# Mutating a minibinder against a sesame pentatricopeptide repeat protein

The target was a mitochondrial pentatricopeptide repeat-containing protein from Sesamum, or possibly one domain of it: MLRVRPQPSVVQFTKLLNVVVKMKQYRLALNVFDEMRQSGIPVNQWTMNTAINCYCLLNRVEFGFAILGSFFKCGYEPDVTTFSTLINGLFLDDSVVEAEKLFKKLLTRKLCESNEVTILTVINGLCRAGHTLTAYDLLGVFEKTSWKPDVLSYSTVIDSIQGLCNSGR

The starting design was a 64-residue minibinder: MDDYRDFQDPDALFEALRRDFREDFEGFRSRREARRRFDELFDRYGDRPERFILEFLDLLDELR

Co-folded model of the target and the binder:
Amino acid sequence: MLRVRPQPSVVQFTKLLNVVVKMKQYRLALNVFDEMRQSGIPVNQWTMNTAINCYCLLNRVEFGFAILGSFFKCGYEPDVTTFSTLINGLFLDDSVVEAEKLFKKLLTRKLCESNEVTILTVINGLCRAGHTLTAYDLLGVFEKTSWKPDVLSYSTVIDSIQGLCNSGR
Amino acid sequence: MDDYRDFQDPDALFEALRRDFREDFEGFRSRREARRRFDELFDRYGDRPERFILEFLDLLDELR
Repeated sequence: MLRVRPQPSVVQFTKLLNVVVKMKQYRLALNVFDEMRQSGIPVNQWTMNTAINCYCLLNRVEFGFAILGSFFKCGYEPDVTTFSTLINGLFLDDSVVEAEKLFKKLLTRKLCESNEVTILTVINGLCRAGHTLTAYDLLGVFEKTSWKPDVLSYSTVIDSIQGLCNSGR
Repeated sequence: MDDYRDFQDPDALFEALRRDFREDFEGFRSRREARRRFDELFDRYGDRPERFILEFLDLLDELR
């Protein structure tokens, strides 16, 4: 009873994580994430996805996948943001074959509920990472899974190709 | 205490995967067979979470 300490709310930790990540202090963000868990503050999908992203940006994608295991065990369902972050982490690690395989599994196995915005986020991330032809090929796989890209999806890929031509990629 | 450095608690992970991929797990001949196949993957790849996940998804595809 005598050792009551005020605990920051989920909202306060979320604001702190957002600030720290925007400052690109990814190790500090992971320390904040660990403090949330040790303090008994409930983490949510956003917080877990943020931690995965921090590991991926530190070129430690294997720890991001380990967090995915914690998603399963805690009963949180990974979403397209979770998998797109891991796919981007694999590309940053130069694990291109693994990234393409995971993306194809995401589409063909319907590993999560997705929408057009989320799929476009993955395609755009691949294009920005210089994998425009991979994104184009995966659109073909995507069409075979009965979810069809719309005009916006193709515009995003076309814009990425145009950007690569302008930068000499 | 960072418990995200590799997969922990294979019993909990197996049950979580069985819950989340329930329809795919119906392709196994039995729960015992599913657990045996999981244990083989976990023994080989439990310290390589990126490989474990991809190999697990391949295993589920074989059941199709």

The site was mostly helical, with a hydrophobic stretch around target F65, L68 and F72 and a basic patch formed by target K101, K105 and R109. The binder laid helix 4 across both, with further contacts from its N-terminal loop and helices 1 and 2. All structures and binding outcomes here were computed, not measured. Each step mutated the running best, initially the starting binder.

1. E50Y with L60Q lowered predicted affinity. In helix 4, binder E50 had rested against target E62 and F65, and binder L60 against target R109. The variant could not be placed reliably, so its contacts were unknown, and neither mutation could be blamed alone.

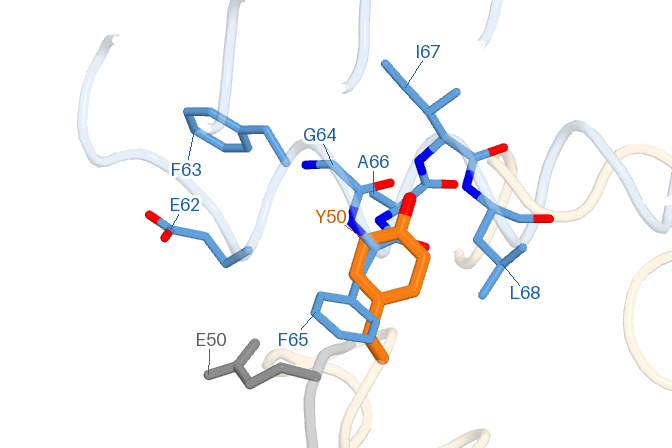
E50Y overlaid on the earlier pose, with the old side chain gray, the new one orange, and target residues including E62 and F65 blue. Each close-up shows one of several predicted models, with close polar atoms joined by dashes; the text goes by what most predictions agree on, which may be fewer bonds.

2. Y4R was predicted to be neutral and was not kept. The tyrosine, in the binder's N-terminal loop, had only grazed target F63 and A66, and the arginine settled against F63. The ring probably had little to lose in this arrangement.

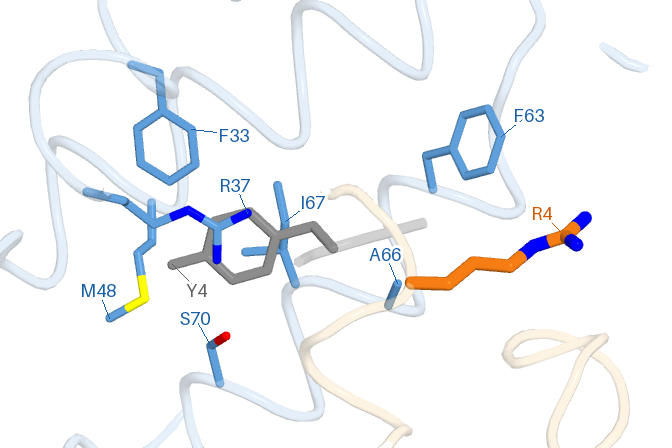
Y4R near target F63, A66 and I67.

3. Q8M and L54M together were predicted to be deleterious. Binder Q8 had made a backbone hydrogen bond with target K73, while binder L54 lay among target E98, K101 and L102. Methionine is hydrophobic like leucine but more flexible, and may have fitted less well, though no dependable complex emerged to show it.

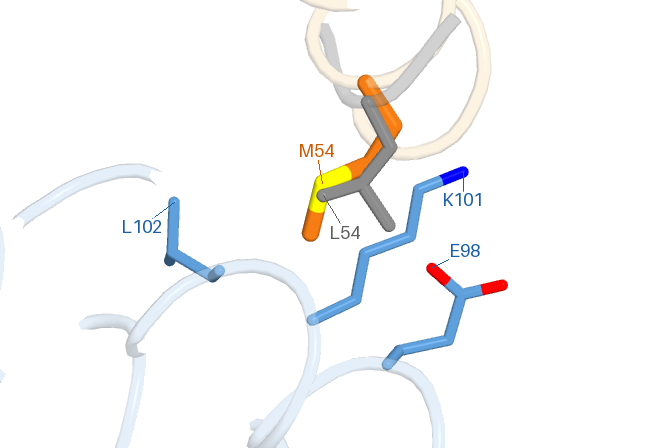
L54M among target E98, K101 and L102.

4. With R5T and D61Q, predicted affinity was lower. Binder R5 had no persistent partner, whereas binder D61 formed salt bridges with target K105 and R109. Losing that negative charge seemed the likelier cause, but the mutations were not separated and the new pose was uncertain.

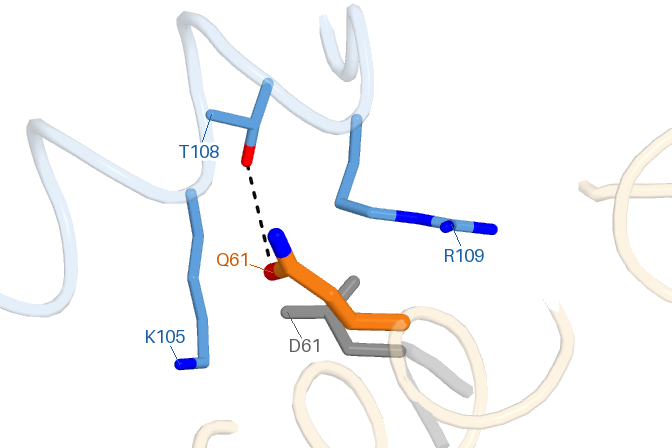
D61Q beside target K105, T108 and R109.

5. Pairing R19W with L57D also reduced predicted affinity. Binder R19 had hydrogen-bonded to the backbone of target F72, and binder L57 had nestled against target K105, R109 and L111. The variant had no convincing placement. Plausibly the hydrogen bond was lost, or aspartate was costly to bury where leucine had been.

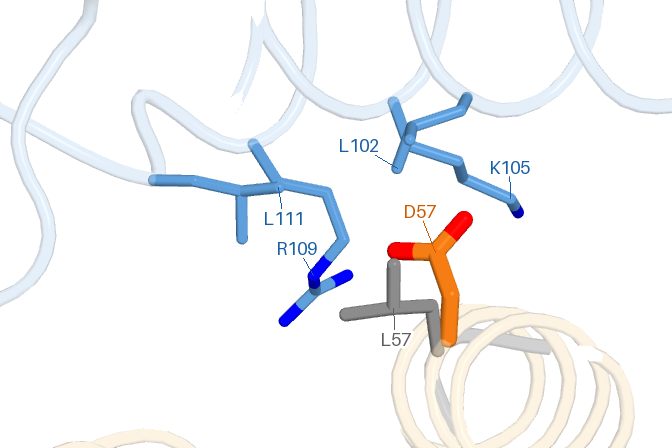
L57D superposed on the earlier pose, with target K105, R109 and L111.

6. L57E alone was predicted to be deleterious, and its binding mode was unresolved. An acid might seem a natural partner for target K105 and R109, but lysine and arginine carry their charges on long aliphatic stems. Those stems, together with target L111, probably made a surface better suited to leucine.

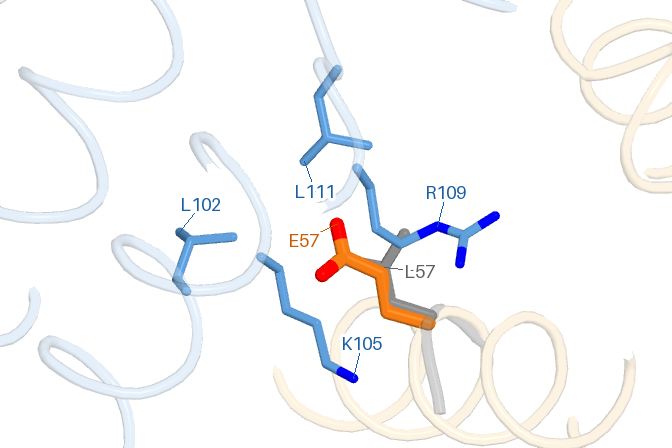
L57E overlaid on the earlier pose, with target L102, K105, R109 and L111.

7. D24M gave a much lower predicted affinity. The aspartate, in binder helix 2, had formed a salt bridge with target R109, which methionine cannot do. No trustworthy pose remained, but so large an effect from one mutation suggested that this charge pair was an anchor. The starting design was still the running best.

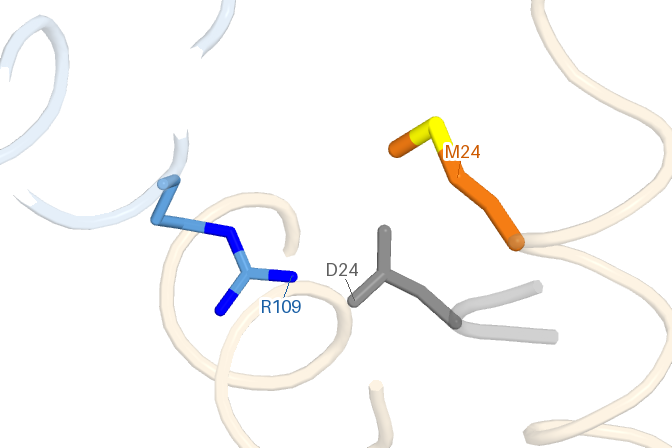
D24M superposed on the earlier pose beside target R109.

8. D20H gave a much higher predicted affinity and became the running best. In binder helix 1, the aspartate had just brushed target F72, whereas the histidine packed against it. A largely neutral ring probably suited that phenyl group better than a carboxylate did. Elsewhere, binder M1 and R5 gained contacts with target D34 and R37, respectively, while losses included the hydrogen bond from binder R19 to target F72.

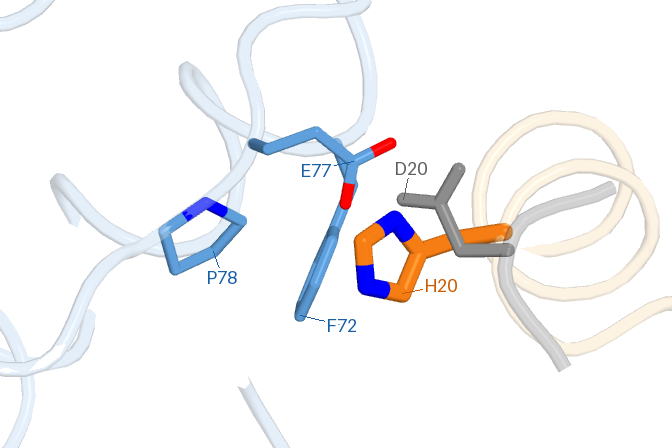
D20H with target F72, E77 and P78.

9. E50Y, now alone, was predicted to be strongly deleterious. The tyrosine retained the packing against target E62 and F65, added a backbone hydrogen bond with E62 and reached target L90, so the local contacts did not explain the drop. Binder M1 and D2, however, lost polar links to target D34, R27 and Y55, hinting that the bulky ring had shifted the binder.

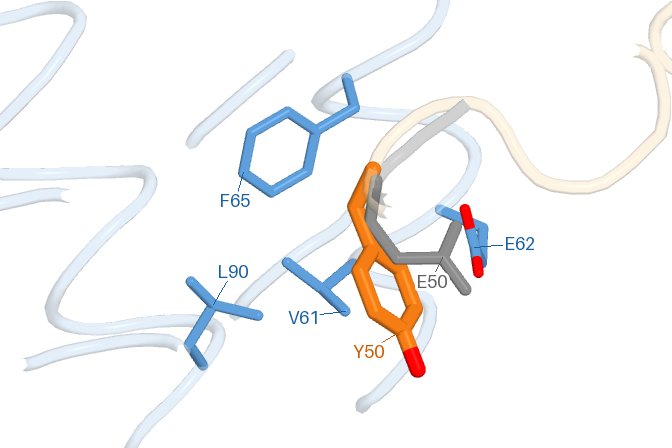
E50Y among target E62, F65 and L90.

10. L17F with P49A sent predicted affinity sharply lower. Binder L17 had leaned on target F72, and binder P49 on target F65 and A66. Crowding by the phenylalanine or loss of proline's rigid packing could have been responsible, but the complex was too uncertain to tell.

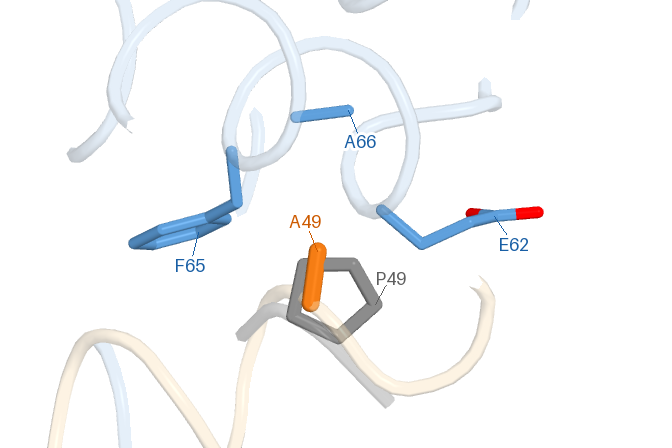
P49A near target E62, F65 and A66.

11. R64S left predicted affinity essentially unchanged and was not carried forward. The binder's last residue had held a positive charge near target R109, and serine made no lasting contact. Any repulsion was presumably mild at a chain end free to move away.

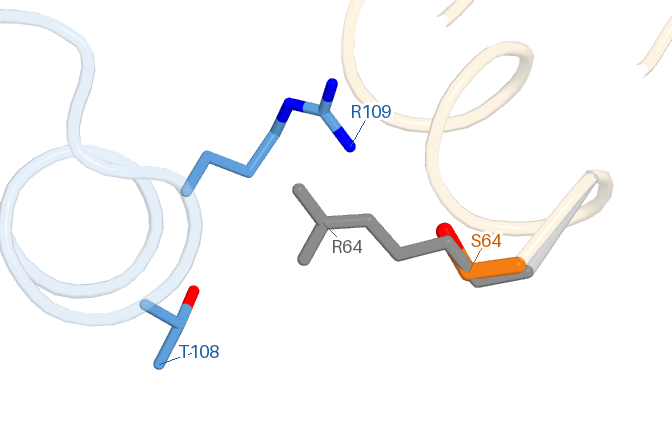
R64S beside target T108 and R109.

12. E50G and I53F were predicted to be beneficial, and both entered the running best. Binder I53 had touched target F65 and L68, and phenylalanine extended that reach to target F72 and F83. Glycine gave up the glutamate's packing but made a backbone hydrogen bond with target E62, which binder P49 now also contacted. The larger ring may have filled the hydrophobic patch while glycine let helix 4 approach, though their contributions were not isolated.

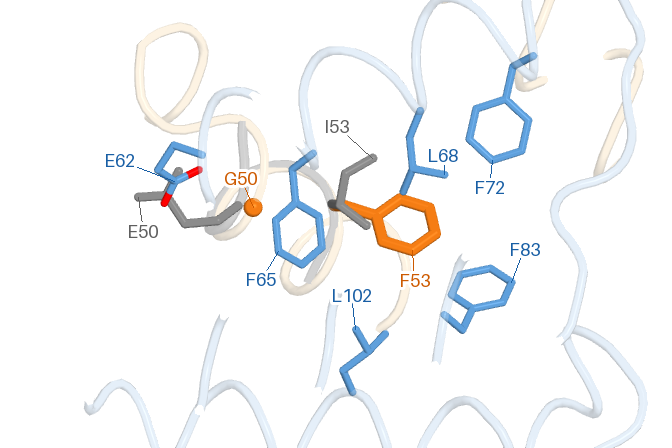
I53F and E50G with target E62, F65, L68, F72 and F83.

13. For L13M with R48I, predicted affinity was far lower. Both binder residues had been peripheral, L13 skimming target G69 and K73, and R48 skimming target E62. Such light contacts did not account for the loss, and the variant offered no reliable pose to inspect.

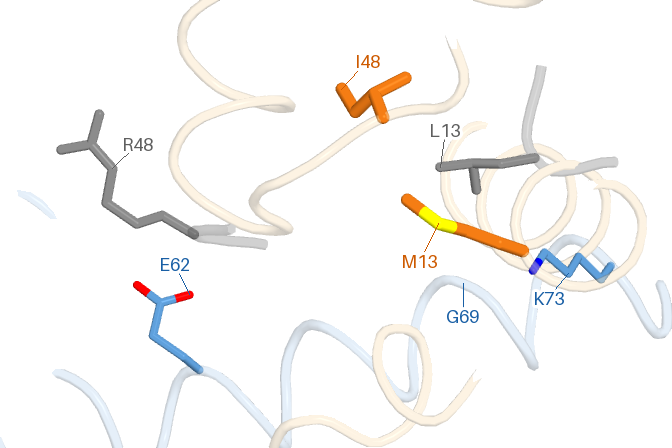
R48I and L13M overlaid on the earlier pose, with target E62, G69 and K73.

14. D2R with D3L raised predicted affinity, and the pair joined the running best. Binder D2 had made a salt bridge with target R27 and touched target F63, whereas arginine found no regular partner. Next door, leucine packed against F63, which binder D3 had scarcely reached. Better hydrophobic cover of that ring was a plausible explanation, although the pair also changed the loop's charge considerably.

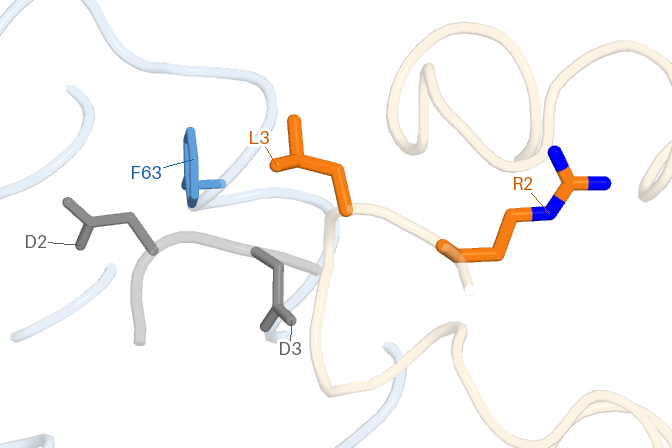
D2R and D3L near target F63, with the old binder overlaid on the new pose.

15. The combination of R5E and F53W was predicted to be neutral and was set aside. Binder R5 had lain against target R37 despite their like charges, yet glutamate formed no stable contact. Tryptophan kept target L68 and F72, added packing with target F65 and G69, and hydrogen-bonded to the F65 backbone, but lost target F83. Gains and losses may have cancelled.

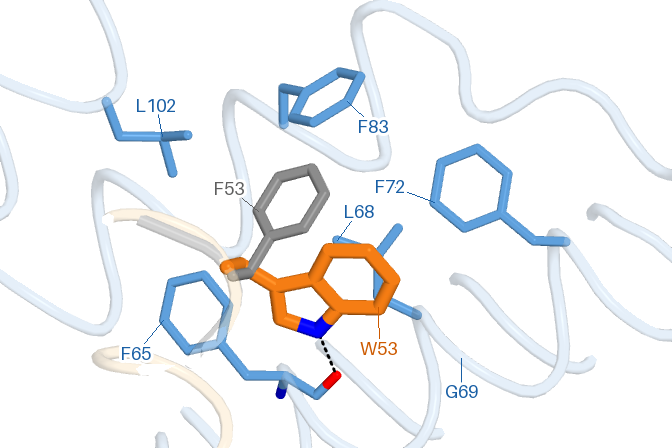
F53W among target F65, L68, G69, F72 and F83.

16. L54W with D58P was predicted to be highly deleterious, with no well-defined complex. Binder L54 had fitted against target E98, K101 and L102, and binder D58 had paired with target K101 and K105. Proline removed that charge and probably distorted helix 4, while tryptophan may have been too large.

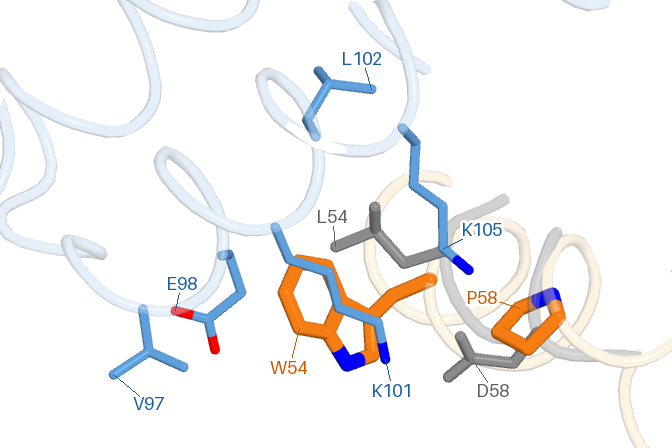
L54W and D58P superposed on the earlier pose, with target E98, K101, L102 and K105.

17. L13H and L17Y, both in helix 1, lowered predicted affinity. Histidine lost the contact that leucine had made with target K73, while tyrosine stayed on target F72. Binder R5 and D6 also lost packing with target R37 and A66, respectively, although binder F53 gained some. More polar side chains may have unsettled this helix and the adjoining loop.

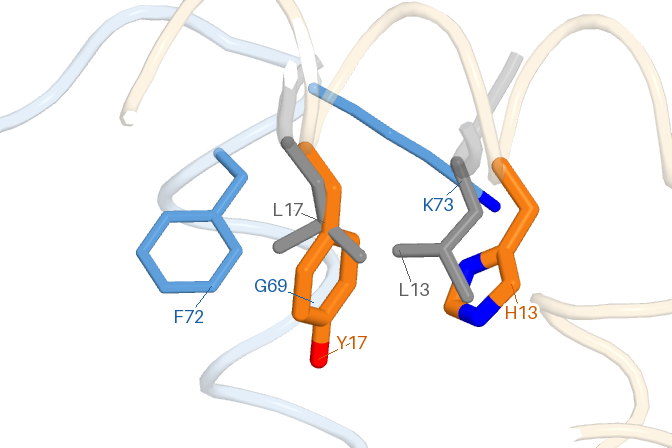
L17Y and L13H with target G69, F72 and K73.

18. Y4R, repeated on the current running best, was predicted to be deleterious. By now binder Y4 lay against target E62, F63 and A66, and arginine maintained none of those contacts. Binder R5 also lost its packing with target R37. A mutation that was neutral in step 2 had apparently become costly once the tyrosine was seated in the interface.

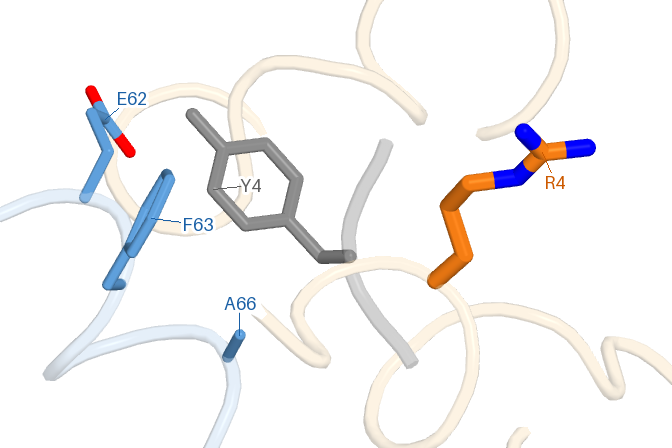
Y4R near target E62, F63 and A66.

19. R5V with D61E produced a lower predicted affinity. Valine lost the arginine's contact with target R37. Binder D61 had bridged target K105 and R109, but glutamate held only K105, and binder D24 and L60 lost R109 as well. Despite new contacts from binder H20 and F53, the network around target R109 had loosened, suggesting that the acid's length mattered, though R5V may have contributed.

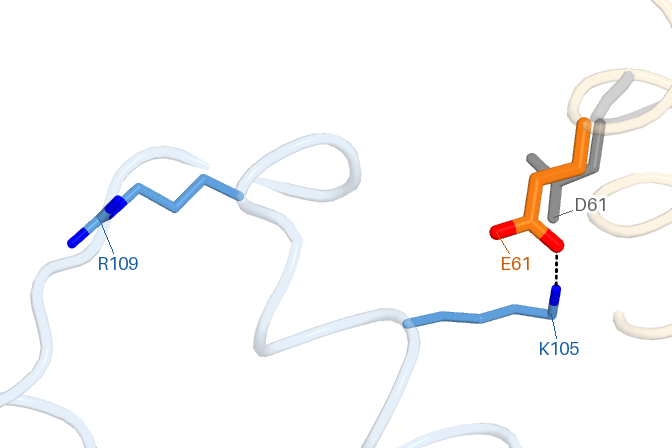
D61E beside target K105 and R109.

The best design overall came from step 14 and carried D2R, D3L, D20H, E50G and I53F. Its predicted affinity was much higher than that of the starting design, and its interface was modelled with confidence.

Its sequence was: MRLYRDFQDPDALFEALRRHFREDFEGFRSRREARRRFDELFDRYGDRPGRFFLEFLDLLDELR

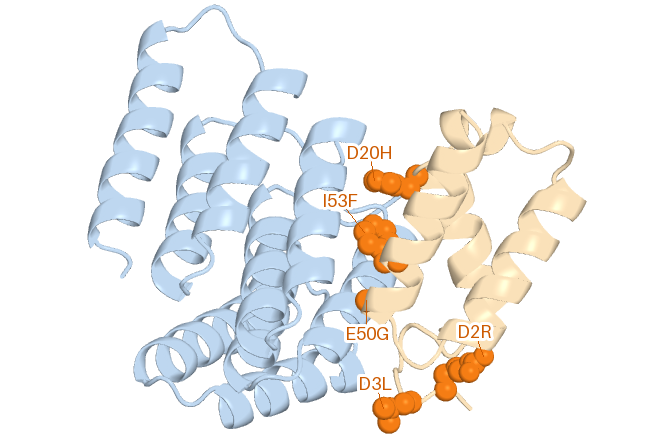
The final complex, with the target pale blue, the binder pale orange, and side chains that differ from the start as orange spheres.

The predictions favored a binder that covered the target's aromatic residues. The clearest case was histidine at binder position 20, against target F72. Phenylalanine at binder 53, against target L68, F72 and F83, and leucine at binder 3, against target F63, fitted the same pattern, although each arrived with a second mutation. Tyrosine was preferred to arginine at binder 4 once it was engaged. At binder 50, glycine was favored alongside F53, whereas tyrosine was disfavored.

At the target's basic patch, the predictions favored keeping binder aspartates 24, 58 and 61 for the charged tips of target K101, K105 and R109, and binder leucines 54 and 57 for the nonpolar surface around them. Single mutations argued directly against removing the acid at binder 24 or introducing one at 57. Paired mutations argued more tentatively against proline in the middle of helix 4, more polar residues at binder 13 and 17, and a longer or uncharged side chain at binder 61.